Q: The target is a death-on-curing family toxin from a type II toxin-antitoxin system of Alphaproteobacteria: MAIKGRTGILSEAGLQSALDRPYSGYYRPIYAKAAALVESLTQNHGFLDGNKRTAVALMFLMLHRSRYSLGSNDDEIERMVIAAATGDMRFEALKAWFKASIMSFDEIFDGQDG

The starting binder is an antibody Fv: VH: QVQLVQSGAEVKKPGSSVKVSCKASGGIKKNYVISWVRQAPGQGLEWMGWIRPKYGTANYAQKFQGRVIITADESSNTAYMELNSLKSEDTAVYYCAKVRLDLDRAQGRPRLTAMDIWGQGTMVTVSS VL: DIVLTQTPLSLPVSLGDQASISCRSSQSLSDIYGGSNLHWYLQKPGQSPKLLIYKVSKRASGVPDRFSGSGSGTDFTLKISRVEAEDLGVYFCSQADSNWRFTFGAGTKLELK

The predicted pose of the binder on its target:
Amino acid sequence: MAIKGRTGILSEAGLQSALDRPYSGYYRPIYAKAAALVESLTQNHGFLDGNKRTAVALMFLMLHRSRYSLGSNDDEIERMVIAAATGDMRFEALKAWFKASIMSFDEIFDGQDG
Amino acid sequence: QVQLVQSGAEVKKPGSSVKVSCKASGGIKKNYVISWVRQAPGQGLEWMGWIRPKYGTANYAQKFQGRVIITADESSNTAYMELNSLKSEDTAVYYCAKVRLDLDRAQGRPRLTAMDIWGQGTMVTVSS
Amino acid sequence: DIVLTQTPLSLPVSLGDQASISCRSSQSLSDIYGGSNLHWYLQKPGQSPKLLIYKVSKRASGVPDRFSGSGSGTDFTLKISRVEAEDLGVYFCSQADSNWRFTFGAGTKLELK
């Protein structure tokens, strides 16, 4: 998969490293894995605003494979990704954000029609 | 079955504040969303804001930004709506409602959809 | 903000009539696959609103099949095939956007002639 960034092409090695980090054994809960992924993706050399959509898509892919999603709206997610990219939110802040936002698939369908 | 029970009616003077409570019972899940909606006599429904009690995060309609504070006590499954600087036009029935959280199949993202369970309403009358 | 315009504001009927209520939005409510986050509520006299139809056409639990919803884009319709006395009241359409902000139509009062 070719991902374009500021220099035209996001580093494949940097992307692979970001995708590998969550599963290195240091990040047990899913919200820690998500924080590691997003931090690594947004700190990747060549990451630009045009890559925000790709970072969000990869984040959701990882969460959904683990049967989770986020109870956050689109503006909240975008602000988080921007803060990660600018360095305003680093790993511990990102982990706290994901811990507050994560939802299991069972929680998402909370529509009891009673 | 989930039920929302609100605090009783209130009569307030202009310039004062009111705080209405909304207690959820009957097995509500911890990651739920409570919305607040008001209805002036003979009028339609007006959304004020919502809160996710597990996280304490709230969002407000622009009309009420700066005048409304929505909070929650997760341990008691109770949400609160406080409206400040009351005016006569704030006379209304105030409802809390649980919002349905569904997965958007097109994007795989959660979306707030419909308000599927409503409290009984709390009449707030603002008069001198 | 998304504005929802309901027509008519008052709908006099006889029991057994068909009824049709329109809700038009100021901008398209379609997502990328054509679904819409538009809902219908009924408020009977002296009661809280109750959910009837969510996501355009899905009936809430316990809602009779004489209620149906349809529409796309900017135009949505609630239909009642045979009005019963318990159906009288005010009908509101509502939408929730991608930032979880809600708006309501002004309401349509379904009342006896």

Where do they meet?

A: At a target stretch from Ser69 to Asp75, helical Phe60 and His64, and a partly hydrophobic, partly acidic region from Ala100 onward. All structures and binding outcomes here are computer predictions, not measurements. Binder residues are marked HC (heavy chain) or LC (light chain), and unmarked residues are the target's. Numbering is sequential along each chain.

Q: HC Arg52 packs against Gly71 and hydrogen-bonds to its backbone; LC Ser61 has no stable contact. Does leucine in place of HC Arg52, with arginine in place of LC Ser61, improve binding?

A: No, predicted binding is worse. No reliable pose emerges. Leucine's inability to make that hydrogen bond may matter, but neither substitution is isolated.

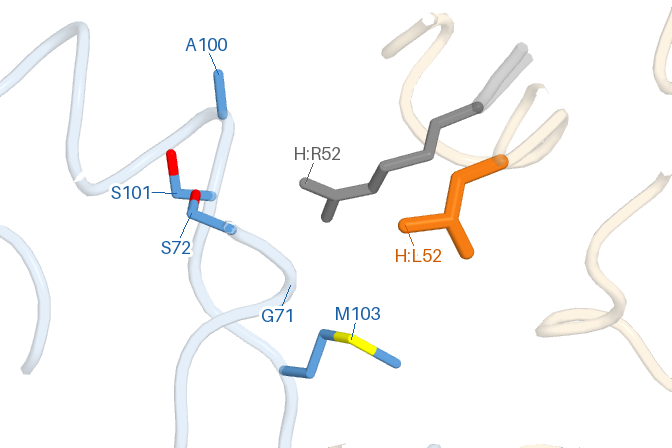
Leucine (orange) in place of HC Arg52 (gray), with target residues including Gly71 and Met103 in blue. Only one of the repeated predictions is pictured each time, with dashes for its possible hydrogen bonds; some don't hold up in repeat predictions, and the text doesn't count them.

Q: HC Lys30 has no lasting target contact. Say whether serine in its place raises binding.

A: It doesn't; predicted binding is flat. Serine finds no partner either.

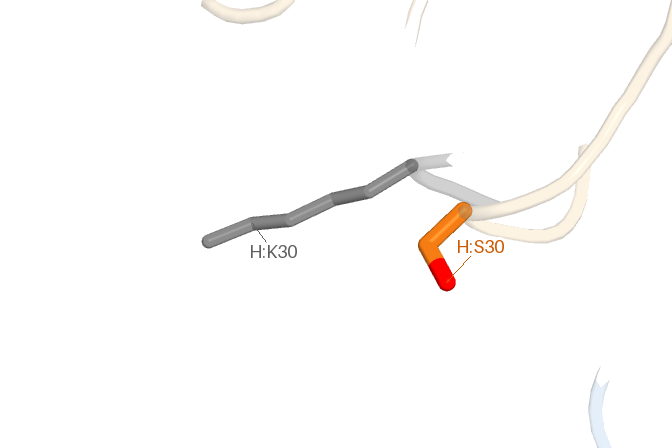
Serine in place of HC Lys30, with no target residue near enough to draw.

Q: HC Tyr55 rests on Ala100 and hydrogen-bonds to the Ile102 backbone; HC Arg100 salt-bridges Asp113. What is expected from histidine and asparagine in their respective places?

A: Essentially no effect. Histidine only grazes Ala100 and Ile102, and asparagine Gly111, suggesting the original contacts are dispensable.

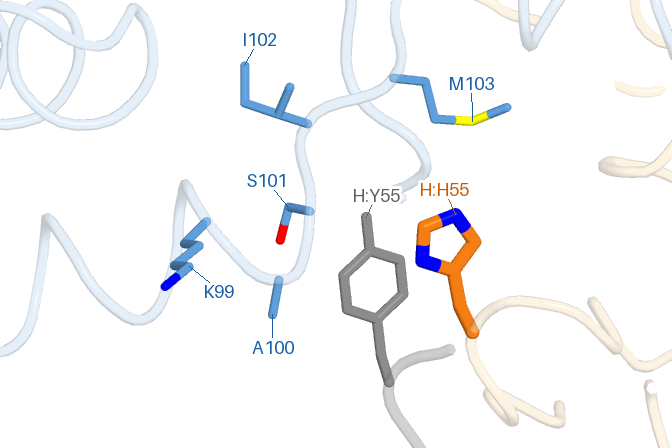
Histidine in place of HC Tyr55, near Ala100 and Ile102.

Q: The backbone of HC Gly108 hydrogen-bonds to His64. Leucine in its place would impair recognition: true or false?

A: False; predicted recognition improves, and this variant becomes the parent sequence. Leucine keeps that bond, adds a backbone bond to Ser69, and lies against His64 and Phe105. It probably buries surface that glycine leaves uncovered.

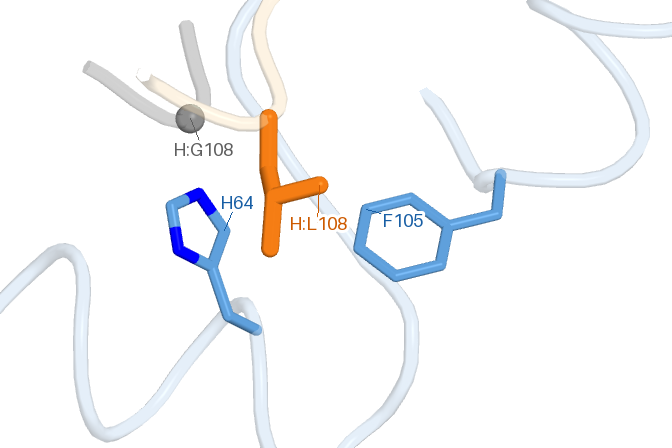
Leucine in place of HC Gly108, with His64 and Phe105.

Q: Say we put tyrosine in place of HC Arg52, Gly71's partner, and asparagine in place of LC Ser98, which brushes Asn73 and Asp74. Gain, loss, or no real change?

A: A predicted loss. Tyrosine meets Met103 but gives up Gly71, while asparagine stays peripheral. The missing backbone bond is again a plausible, unproven cause.

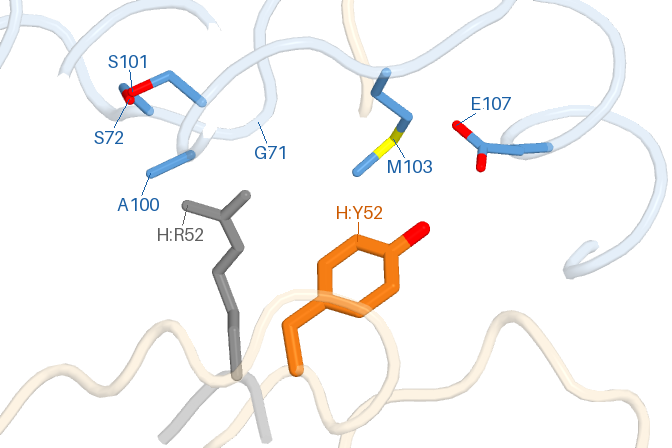
Tyrosine in place of HC Arg52, near Gly71 and Met103.

Q: HC Leu103 in CDR-H3 leans on Ile108. Does arginine in its place improve binding?

A: No, modelled binding worsens. Arginine contacts Phe109 and Gln112 instead, and HC Asp102 loses a hydrogen bond to Gln112. A charge probably suits this hydrophobic spot poorly.

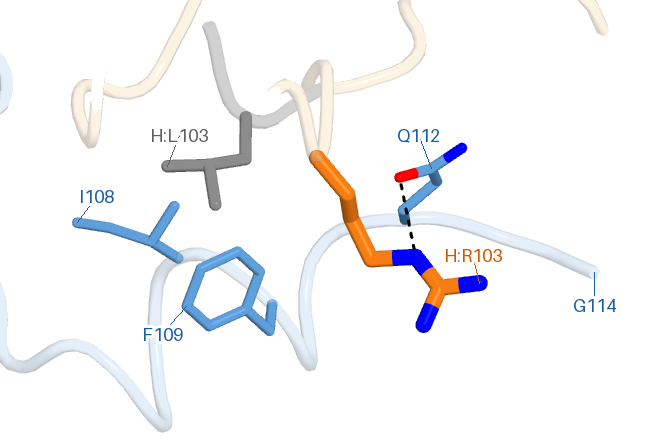
Arginine in place of HC Leu103, with Ile108, Phe109 and Gln112.

Q: HC Tyr55 now touches Ala100, Ile102 and Met103; HC Leu101 skims Met103, Gly111 and Gln112. Say whether serine and glutamine in their respective places raise binding.

A: They do in the prediction, and both join the parent sequence. Neither makes much contact, though HC Thr57 now meets Glu76 and HC Arg100 packs against Asp113. The contacts don't clearly explain the gain, and neither substitution can take sole credit.

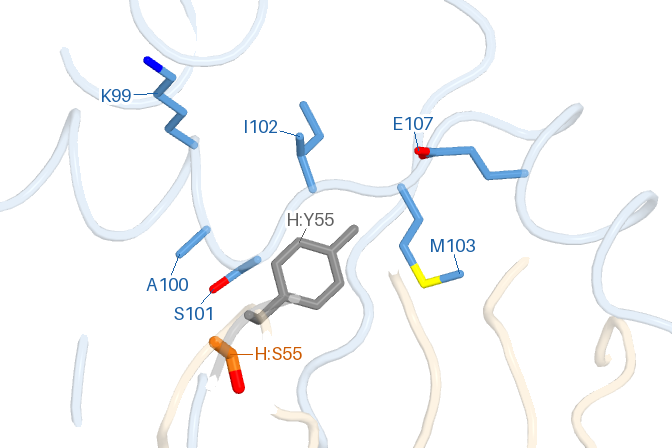
Serine in place of HC Tyr55, near Ala100, Ile102 and Met103.

Q: LC Trp100 covers Gly71, Ser72 and Asn73. What is the expected effect of phenylalanine in its place?

A: Little or none. The smaller ring keeps Ser72 and Asn73 as the pose shifts and CDR-H1 gains contacts with Asp106 and Glu107. Either aromatic seems adequate.

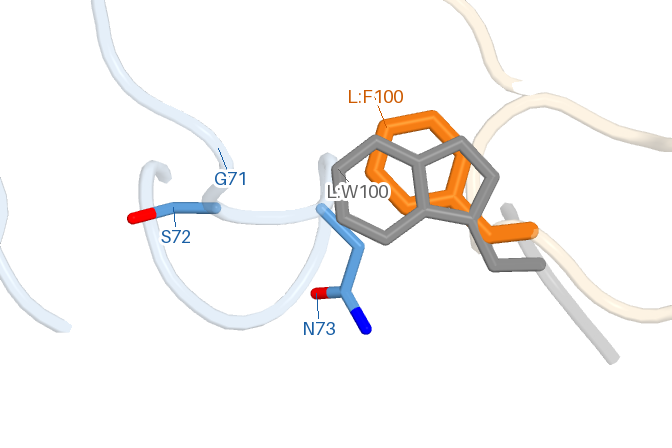
Phenylalanine in place of LC Trp100, with Gly71, Ser72 and Asn73.

Q: HC Pro110 sits against Leu70, Met103 and Ile108. Arginine in its place would impair recognition: true or false?

A: True, as modelled. Arginine hydrogen-bonds to the backbones of Ile108 and Gly111 but leaves Leu70. Those bonds apparently don't repay placing a charge among nonpolar side chains.

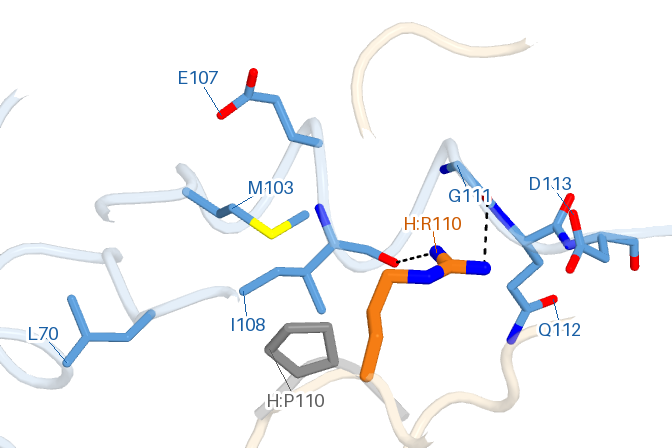
Arginine in place of HC Pro110, with Leu70, Met103, Ile108 and Gly111.

Q: LC Asn99 hydrogen-bonds with Asn73, Asp74 and Asp75. Say we put glutamine in its place. Gain, loss, or no real change?

A: A large predicted loss, with no dependable pose. The extra methylene probably moves the amide out of register with a closely fitted polar network.

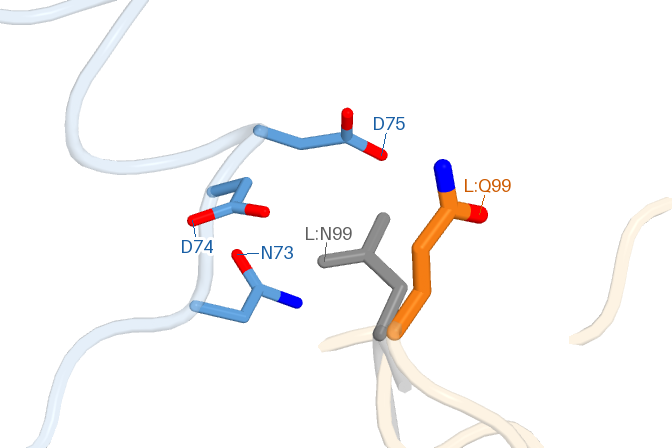
Glutamine in place of LC Asn99, overlaid on the parent's pose beside Asn73, Asp74 and Asp75.

Q: LC Arg101 forms a salt bridge with Asp75. Does lysine in its place improve binding?

A: No, the prediction is roughly neutral. Lysine holds no steady contact, so that bridge seems to contribute little.

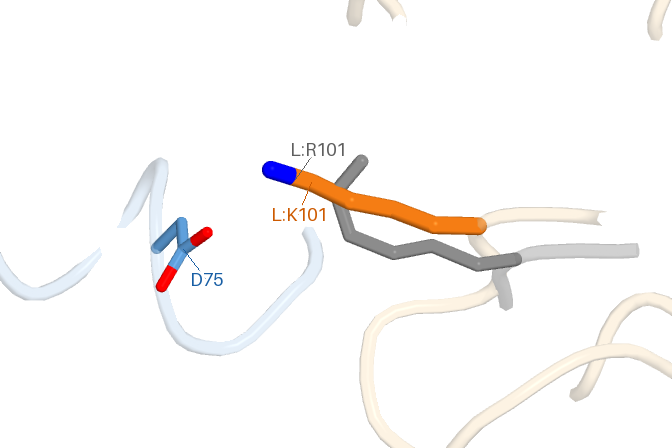
Lysine in place of LC Arg101, with Asp75.

Q: Say whether valine in place of HC Pro110, which contacts Leu70, Met103 and Ile108, raises binding.

A: It is predicted to, and this variant becomes the parent sequence. Valine keeps Leu70 and Ile108 while the pose shifts, bringing HC Asn31 onto Glu107, HC Arg52 onto Met103 and HC Leu103 onto Phe105, at the cost of some other contacts. Staying nonpolar without proline's constraint may let the loop settle better.

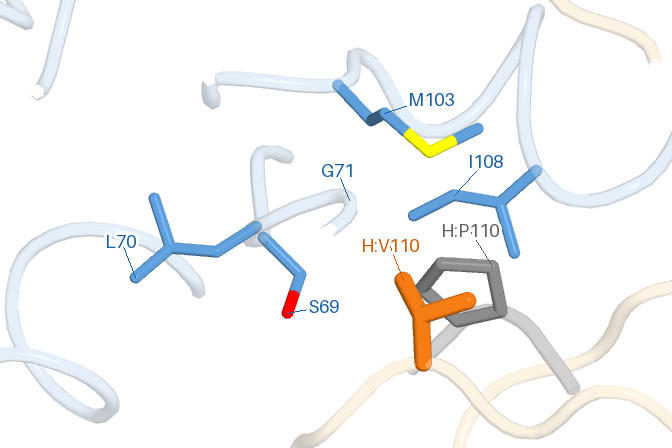
Valine in place of HC Pro110, with Leu70, Met103 and Ile108.

Q: HC Asp102 hardly reaches Ile108 and Phe109; HC Leu108 now nestles against Phe60, Leu61 and His64, its backbone bonded to Ser69. What is expected from serine and valine in their respective places?

A: Weaker predicted binding. Serine remains marginal, and valine keeps His64 and Ser69 but loses Phe60 and Leu61. Its shorter reach is the likelier cause, though the substitutions come together.

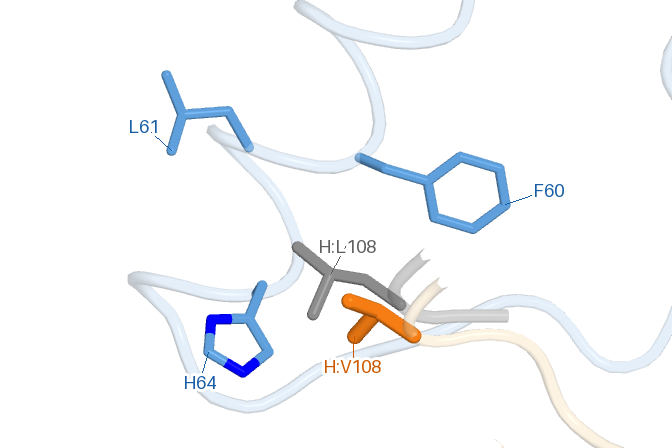
Valine in place of HC Leu108, with Phe60, Leu61 and His64.

Q: HC Arg52 holds Gly71 and Met103; HC Arg109 lies on Phe60 and salt-bridges Asp74. Lysine and valine in their respective places would impair recognition: true or false?

A: True, and the predicted loss is large. Lysine keeps the Gly71 bond and pairs with Glu76 but loses arginine's packing; valine keeps Phe60 but loses Asp74. That broken salt bridge is a reasonable suspect, although either substitution could contribute.

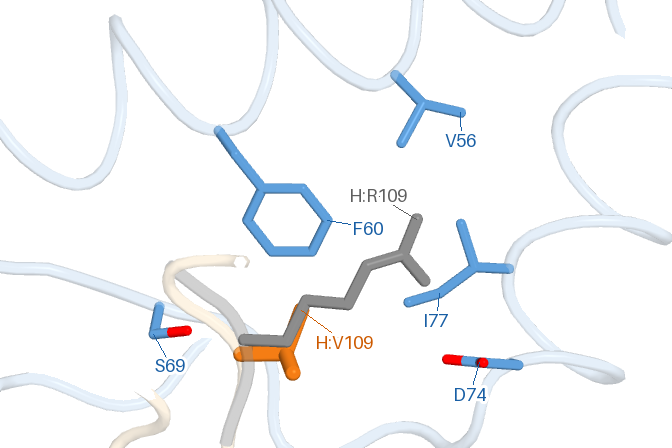
Valine in place of HC Arg109, with Phe60 and Asp74.

Q: Say we put tryptophan in place of HC Leu108, against Phe60, Leu61 and His64. Gain, loss, or no real change?

A: No real change is predicted. Tryptophan keeps those partners and the Ser69 bond, so leucine's reach appears sufficient.

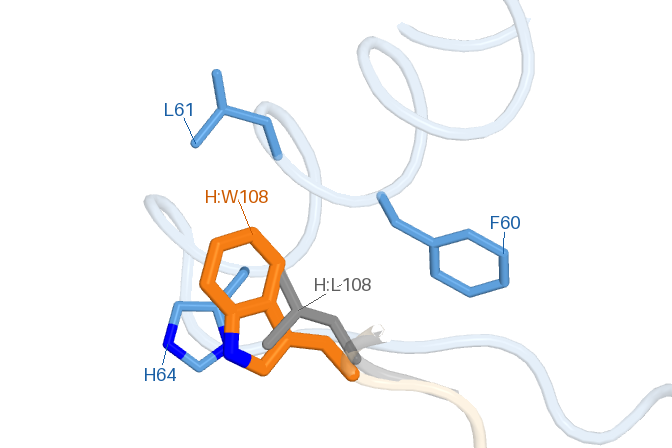
Tryptophan in place of HC Leu108, with Phe60, Leu61 and His64.

Q: LC Ser98 now hydrogen-bonds to Asp74 through both backbone and side chain. Does arginine in its place improve binding?

A: No, modelled binding is about level. A salt bridge to Asp74 replaces those bonds, apparently an even trade.

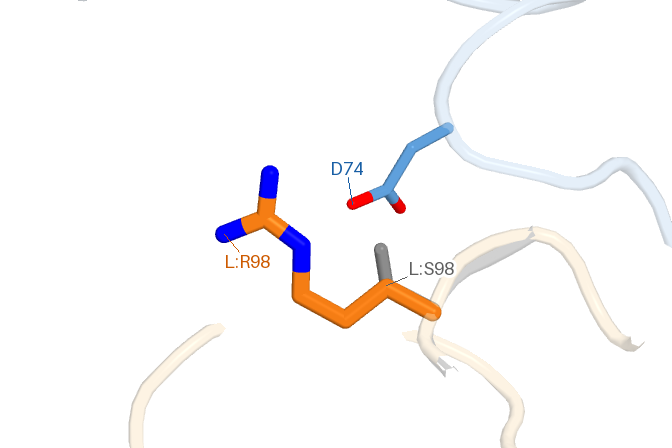
Arginine in place of LC Ser98, with Asp74.

Q: Which design comes out best?

A: The one carrying HC Ser55, HC Gln101, HC Leu108 and HC Val110: VH: QVQLVQSGAEVKKPGSSVKVSCKASGGIKKNYVISWVRQAPGQGLEWMGWIRPKSGTANYAQKFQGRVIITADESSNTAYMELNSLKSEDTAVYYCAKVRQDLDRAQLRVRLTAMDIWGQGTMVTVSS VL: DIVLTQTPLSLPVSLGDQASISCRSSQSLSDIYGGSNLHWYLQKPGQSPKLLIYKVSKRASGVPDRFSGSGSGTDFTLKISRVEAEDLGVYFCSQADSNWRFTFGAGTKLELK

Its interface is confidently modelled, and its predicted binding is far better than the starting design's.

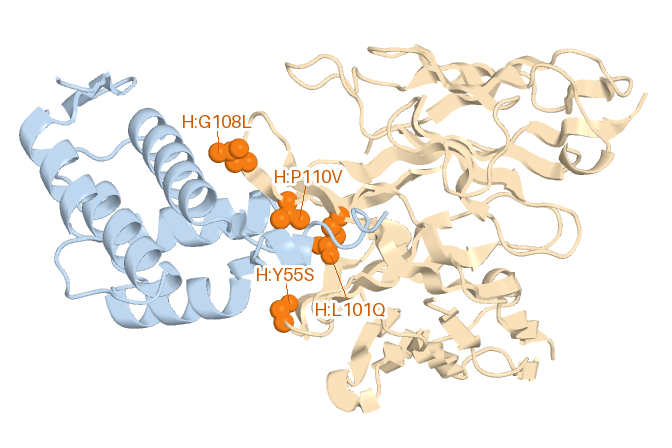
The final complex, target pale blue and binder pale orange, with changed side chains as orange spheres.

Q: What does this target want from a binder?

A: The predictions favor nonpolar CDR-H3 side chains: leucine or tryptophan at HC 108 to reach Phe60 and Leu61, valine at HC 110 against Leu70 and Ile108, and leucine at HC 103 against Phe105 and Phe109. Along Gly71 to Asp75, they favor keeping LC Asn99 and an aromatic at LC 100, and probably HC Arg52 and HC Arg109, though these two change only in paired substitutions. HC Ser55 and HC Gln101 are favored as a pair.

They argue against arginine at HC 103 or HC 110, against lengthening LC Asn99 and, less certainly, against shortening HC Leu108 or giving up the salt bridge from HC Arg109 to Asp74.